The site on this target, a CobQ/CobB/MinD/ParA nucleotide binding domain-containing protein from Gammaproteobacteria, poses a problem of mixed chemistry. Its largely helical surface sets nonpolar side chains among aspartates, lysines and small hydroxyl groups. A binder has to cover such a surface while compensating any polar group it deprives of water. Here an 89-residue minibinder is varied, and each mutant is compared with the working design, the best one so far. Every structure and binding outcome below is computed rather than measured.

Target sequence: MKSTLGILNQLLNTTHWTLQGKGGVGKSFLSTILAQYFQSRGYEPACADTDPVNSTFYRMEELDVMLVPITEGGTVLQRLFDPLFESILSTERVSVVDNGASTFLPIAKFISSNFILEAMQEHGKQVYIHSIVTGGQAKDDTVTGLLSMIDIVKKSNTNTKIVVWQNEFWGIPEFNGTPLSEMPWIQENNSIIQGIVPIVDRNSDAFSTDIRLMNEKHMTLKQVKESDEFGFMAKSRINRVFGDIYTELDRVFDIKKAA

Starting binder: MRFEIDRNLDYTESDITFLRQIDVDTPAERRGLKAVQRLLLRALLGEGYEGHDDEDAPASSDDLTEEDAEYAARFYERMMRQRRREERR

Predicted structure:
């Protein structure tokens, strides 16, 4: 009996959607982290992957991810989406939905046009949209993606929140020396931005290699700890990264650890 | 050819959403759309916003071909028409 009922109840009936308009920026890694975070806090996350082509989240066998394709010919189809929607509504479990990068625009349009956020709220669900901001070549696409999600959430007039992930692995997003959390366009939207989670580049070639290898092998943190494929120092570095991220998620969701 | 936006307007996230929902088929269309998006990002987030090139974006609006600039102007005008419609509601 290691966790309290308060922790187990706090994130029930929440649904966490990773939505990102640029491939290769760590979206499936986010979904994997979220699922493992919820497990580590005593939840049994209900996990879905909507990308039948690049099914990275689905391949995480230890997470029991359901493959639920929602597009056909580049368009979200209502008949394909309805099973996902009903699956989320059928349980009080926290859910994690990983959406493919190629489906961002169709999904964003579908959400807005079909009042999906409003429907979720009417059925007692708290939606969290997880969006990545990164530097490098993808910076503009990730920033415009976040701005578009802000617009959609504001127009929905629902309880939906956005969690912003500052991913430094592909370049530090530059804002003229100002932290992202202090940017005026972030502060103006404090009512819908739940928080910012940094994924810090620790400026180590070994560290970047460790995370990449873990992802390529579709391993959970537990599997890494039990594996002979990672040395002691690699396991230690990976465990530290996850621990840091979990601490930030506890802060963002105002989670109080069981003593 | 040069392409410019009206710098006296207050652009919003809705303008970004509109542009992101435009379907483009050709590299020239894509480059034109990205040029408008970059100018709007600078207008919305501040002139100090330093964007990075992606694989489809031009280095700057000054590097646009005439074709790219024509597409940028068309997409901007479509966005402005939508904006005016929403303001009249």
């Amino acid at each position: 009996m290691k966790s309290t009922l308060g922790i187990l109840n706090q994130l029930l009936n929440t649904t966490h959607w990773t939505l990102q308009g640029k491939g290769g920026v760590g979206k499936s890694f986010l979904s994997t982290i979220l699922a493992q975070y919820f497990q580590s806090r005593g939840y049994e996350p209900a996990c879905a992957d909507t990308d039948p082509v690049n099914s990275t989240f689905y391949r995480m066998e230890e997470l029991d991810v359901m493959l639920v394709p929602i597009t056909e010919g580049g368009t979200v189809l209502q008949r394909l989406f309805d099973p996902l929607f009903e699956s989320i509504l059928s349980t009080e479990r926290v859910s994690v939905v990983d959406n493919g990068a190629s489906t961002f625009l169709p999904i964003a349009k579908f959400i807005s046009s079909n009042f999906i956020l409003e429907a979720m709220q009417e059925h007692g669900k708290q939606v969290y949209i997880h969006s990545i901001v990164t530097g490098g070549q993808a910076k503009d696409d990730t920033v415009t993606g976040l701005l578009s999600m802000i617009d959609i959430v504001k127009k929905s007039n629902t309880n939906t929140k956005i969690v912003v992930w500052q991913n430094e692995f592909w370049g530090i997003p530059e804002f003229n020396g100002t932290p992202l959390s202090e940017m005026p366009w972030i502060q103006e939207n404090n009512s819908i931005i739940q928080g910012i989670v940094p994924i810090v580049d620790r400026n180590s070639d070994a560290f970047s290699t460790d995370i990449r290898l873990m992802n390529e092998k579709h391993m959970t943190l537990k599997q890494v700890k039990e594996s002979d494929e990672f040395g002691f120092m690699a396991k230690s570095r990976i465990n530290r990264v996850f621990g840091d991220i979990y601490t930030e998620l506890d802060r963002v969701f105002d989670i109080k650890k069981a003593a | 050819m040069r392409f410019e936006i009206d710098r006296n307007l207050d652009y919003t996230e809705s303008d970004i959403t509109f542009l992101r929902q435009i379907d483009v088929d050709t590299p020239a269309e894509r480059r034109g759309l990205k040029a408008v998006q970059r100018l709007l990002l600078r207008a919305l987030l501040g002139e100090g916003y330093e964007g990075h090139d992606d694989e489809d974006a031009p280095a700057s609006s000054d590097d646009l071909t005439e074709e790219d600039a024509e597409y940028a102007a068309r997409f901007y005008e479509r966005m402005m028409r939508q904006r005016r419609r929403e303001e009249r509601r």

Residues belong to the binder unless marked as the target's.

## Mutant 1: R20L

R20L is predicted to diminish binding. In helix 1, R20 lies against target F104, T144 and G145, and hydrogen-bonds to target T144 and the backbone of target D141. The leucine mutant cannot be placed reliably on the target. Leaving these polar groups without a partner is a plausible cost, and the starting design stays.

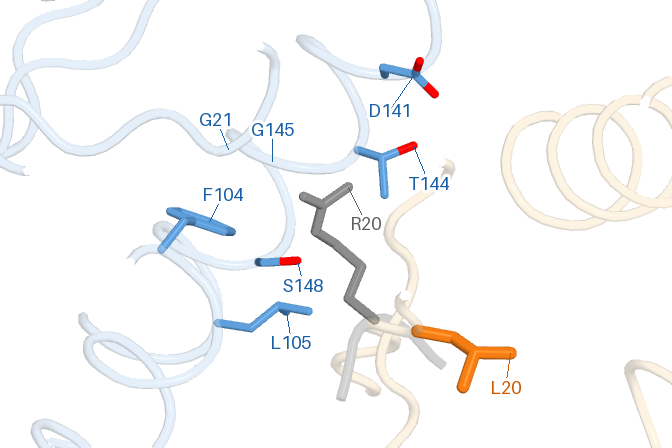
R20L near target F104, D141 and T144, with the old side chain gray, the new one orange and target residues blue. Dashes in these pictures mark polar contacts in a single prediction; a bond that most other predictions lack is treated as absent in the text.

## Mutant 2: Q21L

Q21L outperforms the starting design in silico. Q21, in helix 1, only grazes target K109. Leucine rests against target L105 and K109, and its backbone hydrogen-bonds to that lysine. A nonpolar side chain probably suits this patch because lysine's long stem is itself hydrocarbon. Although hydrogen bonds from S14 to target D151 and from T17 to target S148 are lost, Q21L enters the working design.

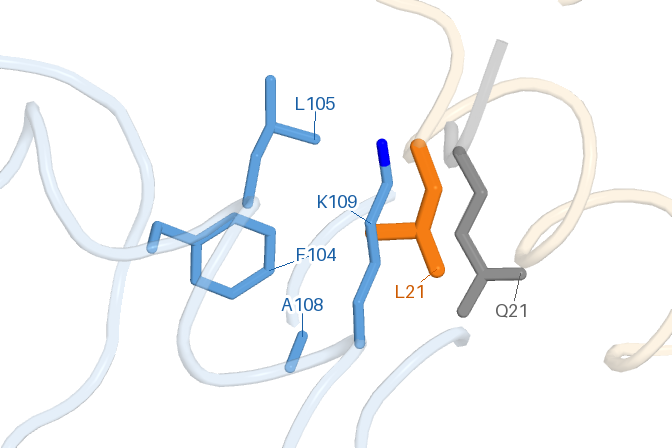
Q21L beside target L105, A108 and K109.

## Mutant 3: I16Y

The calculation strongly disfavors I16Y. I16 sits in helix 1 against target T144 and L147, whereas the tyrosine mutant has no dependable bound structure. The likely reason is size, since a space that accommodates isoleucine may not admit a phenol ring. I16 is retained.

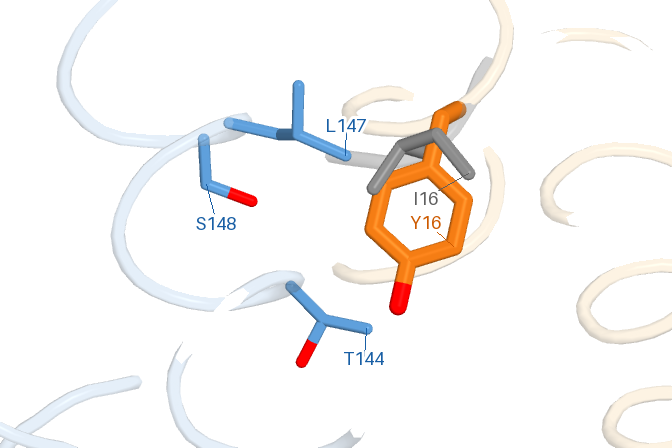
I16Y beside target T144, L147 and S148.

## Mutant 4: L21F

L21F leaves predicted binding about unchanged. Phenylalanine keeps leucine's contacts and also reaches target A108. Elsewhere, salt bridges form from R20 to target D141 and from D23 to target K109, while K34 loses its bridge to target D141. The patch appears to accept either hydrophobe, and the working design keeps leucine.

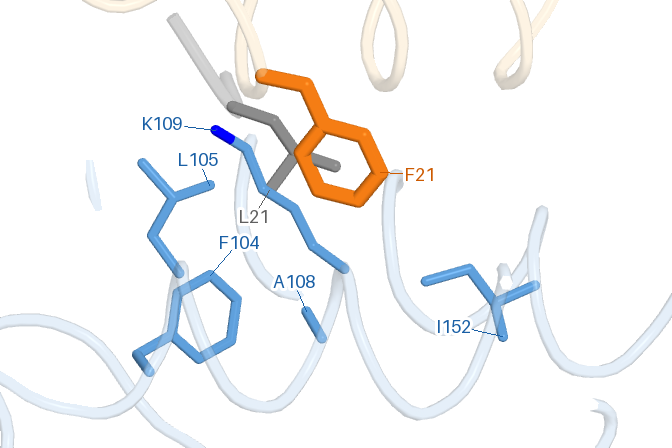
L21F with target L105, A108 and K109.

## Mutant 5: E13I/L41H

E13I/L41H underperforms by a wide margin in silico. E13, in helix 1, lies along target L147, I150 and D151 and forms a salt bridge with target K154. L41, in helix 2, covers target D140 and T144. No trustworthy complex emerges for the mutant. A branched isoleucine might fit poorly, or a polar imidazole might spoil leucine's packing, but the effects cannot be separated. Neither mutation is kept.

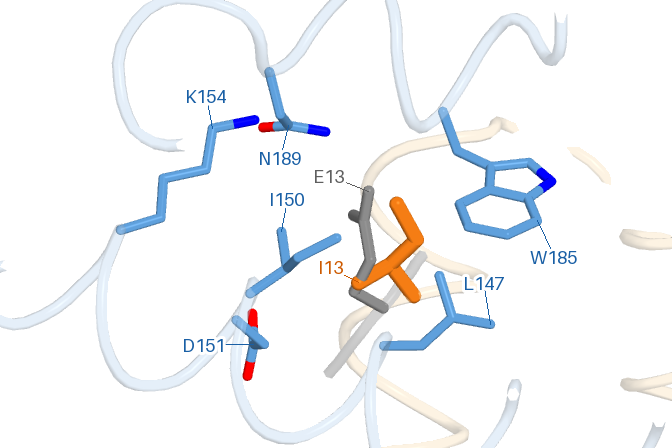
E13I among target L147, I150, D151 and K154.

## Mutant 6: K34R/D54S

K34R/D54S is disfavored by the calculation and set aside. K34, in helix 2, forms a salt bridge with target D141, which arginine hardly contacts despite carrying the same charge. In the loop, serine removes the repulsion between D54 and target D141 but also gives up contact with target Q137. Both I16 packing and the R20 hydrogen bond at target T144 disappear too, so the losses may outweigh the electrostatic relief.

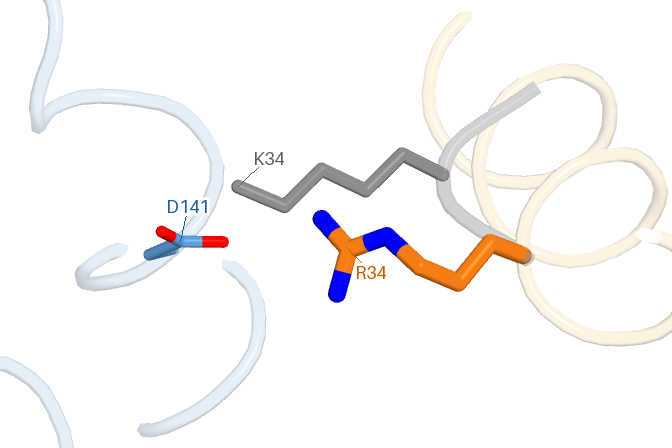
K34R beside target D141.

## Mutant 7: L44Q/E50Q

L44Q/E50Q is predicted to diminish binding greatly. L44, in helix 2, touches target L147, and the loop residue E50 hydrogen-bonds through its backbone to target K139. The mutant's placement is too uncertain to read contacts from. Because glutamine could make the same backbone bond, suspicion falls on putting a polar amide against target L147, though neither mutation is tested alone. Both are dropped.

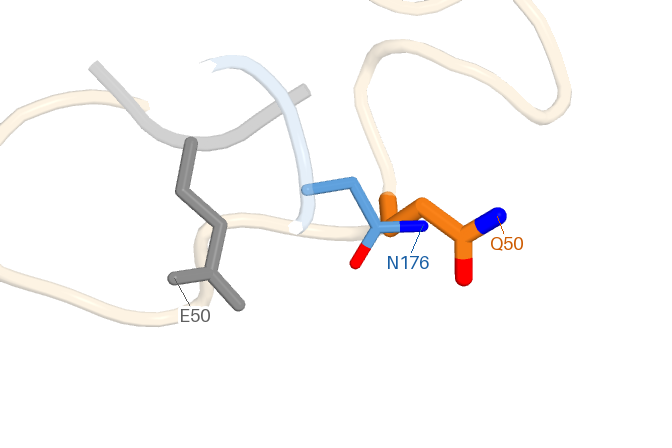
E50Q near target N176, with the mutant laid onto the earlier design's pose.

## Mutant 8: R38Q/Y49D

In silico, R38Q/Y49D underperforms the working design. Both original residues engage target D140, R38 from helix 2 by a salt bridge and Y49 from the loop by a hydrogen bond. The tyrosine also rests on target K139 and F175. Neither replacement holds a lasting contact, which suggests that stripping partners from this region is costly. The pair is not adopted.

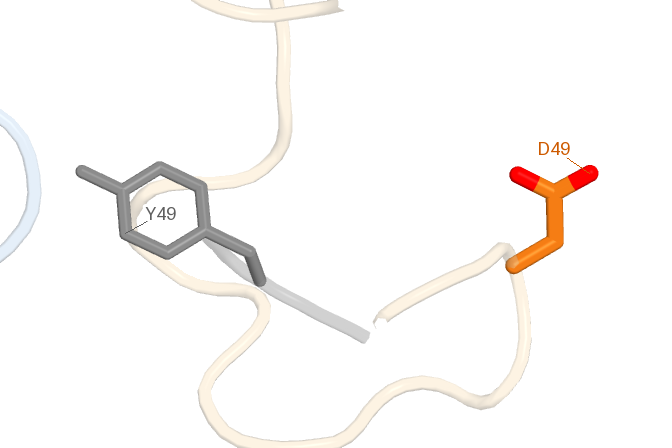
Y49D, with the old binder laid onto the new pose and no target residue close enough to draw.

## Mutant 9: Y49N

The calculation disfavors Y49N. Asparagine can form hydrogen bonds, yet it keeps none of tyrosine's contacts with target K139, D140 and F175. L45 picks up target V143 and F175, while R20 loses its hydrogen bond to target T144 and L21 leaves target L105. This single mutation suggests that tyrosine's reach and ring matter in their own right, and Y49 stays.

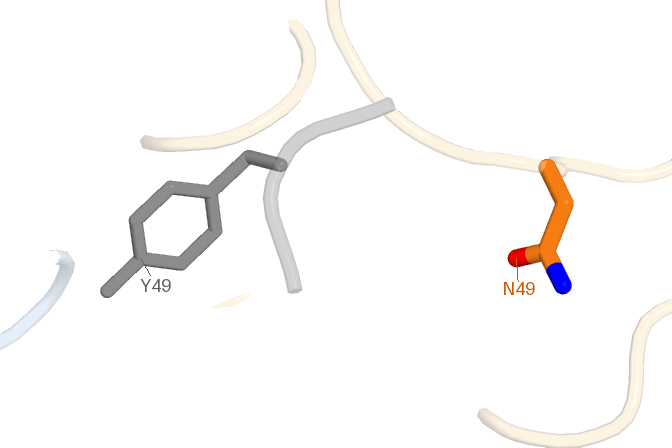
Y49N, with the old binder superimposed on the new pose and no target residue within drawing range.

## Mutant 10: E86D

E86D is essentially neutral in the calculation. E86, in helix 3, merely brushes target K155, and the shorter aspartate makes no persistent contact. A charge-preserving change at the rim presumably has little to disturb. The working design is unchanged.

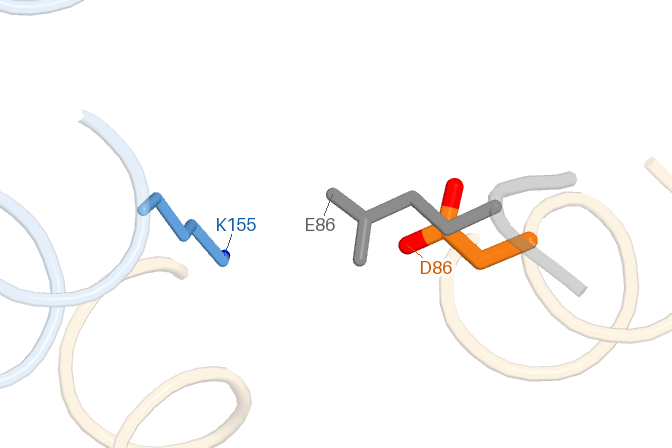
E86D near target K155.

## Mutant 11: I16L/R20H

I16L/R20H is predicted to diminish binding. Leucine touches target T144 and L147 just as isoleucine does. Histidine stays against target F104 and T144 and adds target S148, but lacks arginine's hydrogen bond to target T144, which also loses contact with L41. Poorer engagement of that threonine may explain the result, although the altered shape at position 16 could contribute. Neither mutation is carried forward.

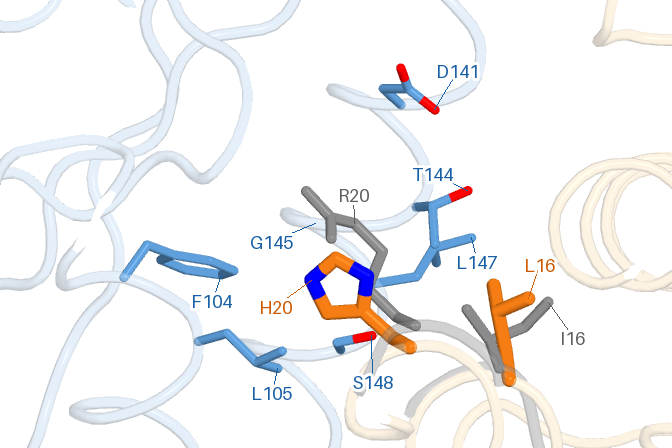
I16L/R20H with target F104, T144, L147 and S148.

## Mutant 12: R20Q/H52G

R20Q/H52G is favored by the calculation and becomes the working design. Glutamine still touches target T144 but gives up arginine's hydrogen bond and its contact with target F104. Q37, in helix 2, now hydrogen-bonds to target D141 and T144 and lies against target D140. In the loop, H52's contact with target G136 gives way to a bond from the G52 backbone to target D140. Meanwhile L21 slips off target L105.

The smaller glutamine may make room for Q37, and glycine may let the loop bend differently, so neither earns sole credit. Unlike in I16L/R20H, target T144 gains a replacement hydrogen-bond partner.

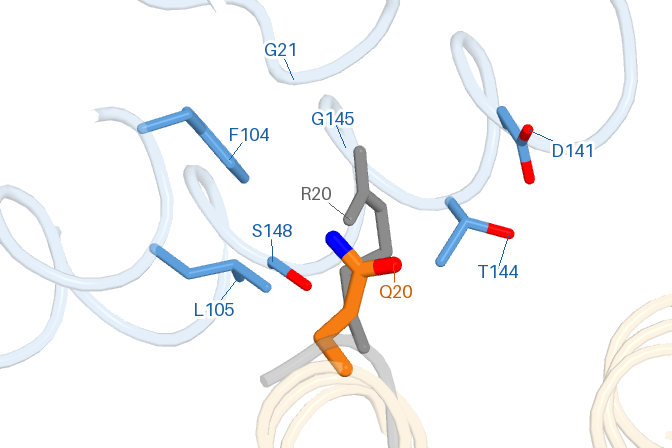
R20Q among target F104, D141 and T144.

## Mutant 13: T17E

T17E underperforms severely in silico. T17, in helix 1, hydrogen-bonds to target D151. Glutamate instead bonds to target S148 and touches target L105, while E13 loses target I150 and D53 loses target Q137. Replacing a small hydroxyl donor with a longer, negative side chain near an aspartate probably accounts for the damage. Threonine remains.

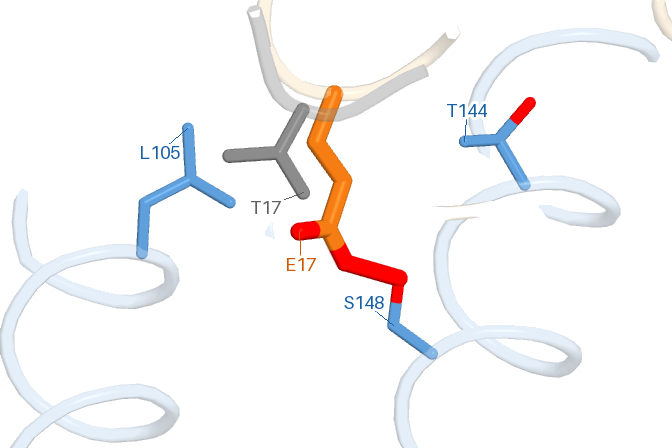
T17E near target L105, T144 and S148, with the old binder laid onto the new pose.

## Mutant 14: K34Q/Y49E

The calculation disfavors K34Q/Y49E. Neutral glutamine forfeits the salt bridge to target D141, and glutamate keeps none of tyrosine's contacts with target K139, D140 and F175. Q37 also loses its hold on target D140, D141 and T144. A new salt bridge from R42 to target D140 apparently cannot make up the difference, and both mutations are discarded.

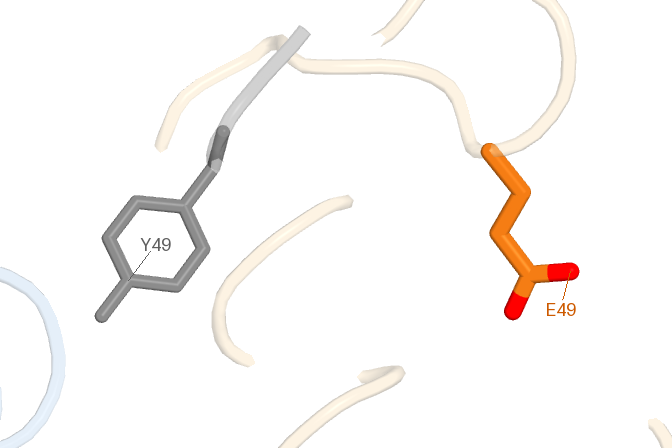
Y49E, with the old binder overlaid on the new pose and no target residue near enough to show.

## Mutant 15: Y49V/D53Y

Y49V/D53Y is predicted to diminish binding sharply. Valine makes no stable target contact, suggesting that hydrophobicity alone cannot replace Y49. The loop residue D53 shares a backbone hydrogen bond with target G136 and lies against target Q137, whereas tyrosine there only skims the latter. The Q37 contacts vanish again. Either mutation could unsettle the loop, and neither is kept.

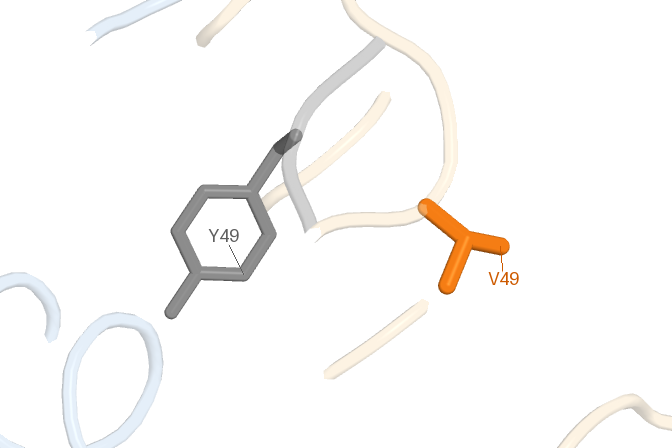
Y49V, with the old binder placed on the new pose and no target residue close enough to appear.

## Mutant 16: E13F/L21F

E13F/L21F is predicted to boost binding, and both mutations are kept. F13 covers target L147, I150 and D151 as glutamate does, without the salt bridge to target K154. F21 spans target L105, A108 and K109, where L21 has only a glancing contact with the lysine. A flat ring at position 13 may cover the nonpolar surface better while removing a negative charge beside target D151. L21F alone is neutral in an earlier background where leucine is better seated, so the gain cannot be assigned to E13F alone.

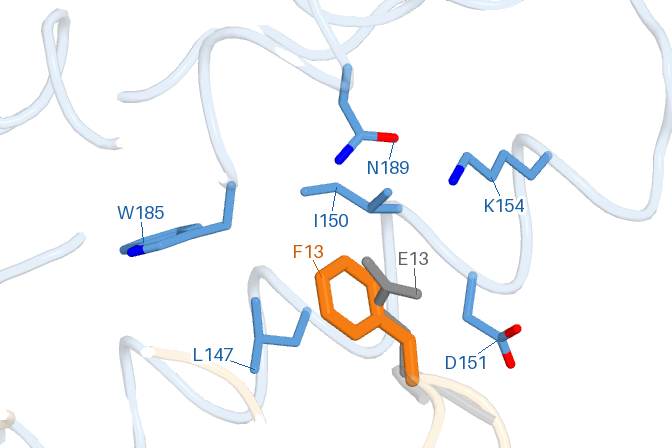
E13F among target L147, I150, D151 and K154.

This mutant is the best overall. It differs from the start by E13F/R20Q/Q21F/H52G, far outperforms it in silico, and has a confidently predicted interface.

Final binder: MRFEIDRNLDYTFSDITFLQFIDVDTPAERRGLKAVQRLLLRALLGEGYEGGDDEDAPASSDDLTEEDAEYAARFYERMMRQRRREERR

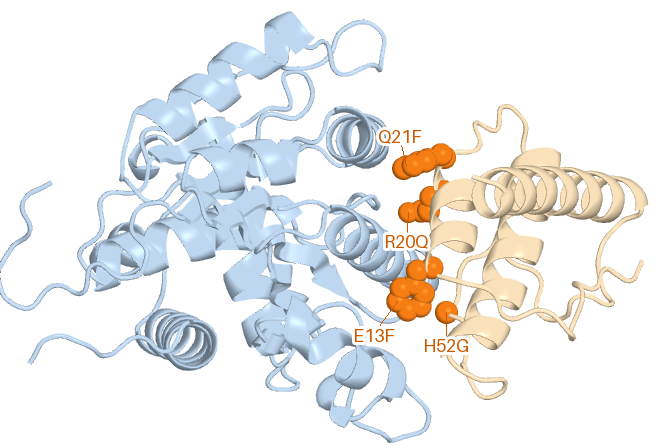
The final complex, with the target pale blue, the binder pale orange and side chains that differ from the start as orange spheres.

## What this target wants

Along helix 1, the predictions favor nonpolar side chains matched to the available space: phenylalanine at 13 over target L147 and I150, a compact isoleucine at 16, and leucine or phenylalanine at 21 against target L105 and K109. Between them, the small hydroxyl residues S14 and T17 pair with target D151. From helix 2, L41 covers target D140, and L45 covers target L147 and W185.

Around target D140, D141 and T144, the predictions favor positive charges and hydrogen-bond donors, supplied by K34, Q37 and R38, with glutamine at 20 and glycine at 52 favored as a pair. In the loop they favor tyrosine at 49, supported by backbone bonds from E50, G52 and D53.

The clearest things to avoid are tyrosine at 16, glutamate at 17, leucine at 20 and a smaller, nonaromatic residue at 49. Polar replacements for L41 or L44 and changes to K34 or R38 are also disfavored, though that evidence comes only from paired mutations.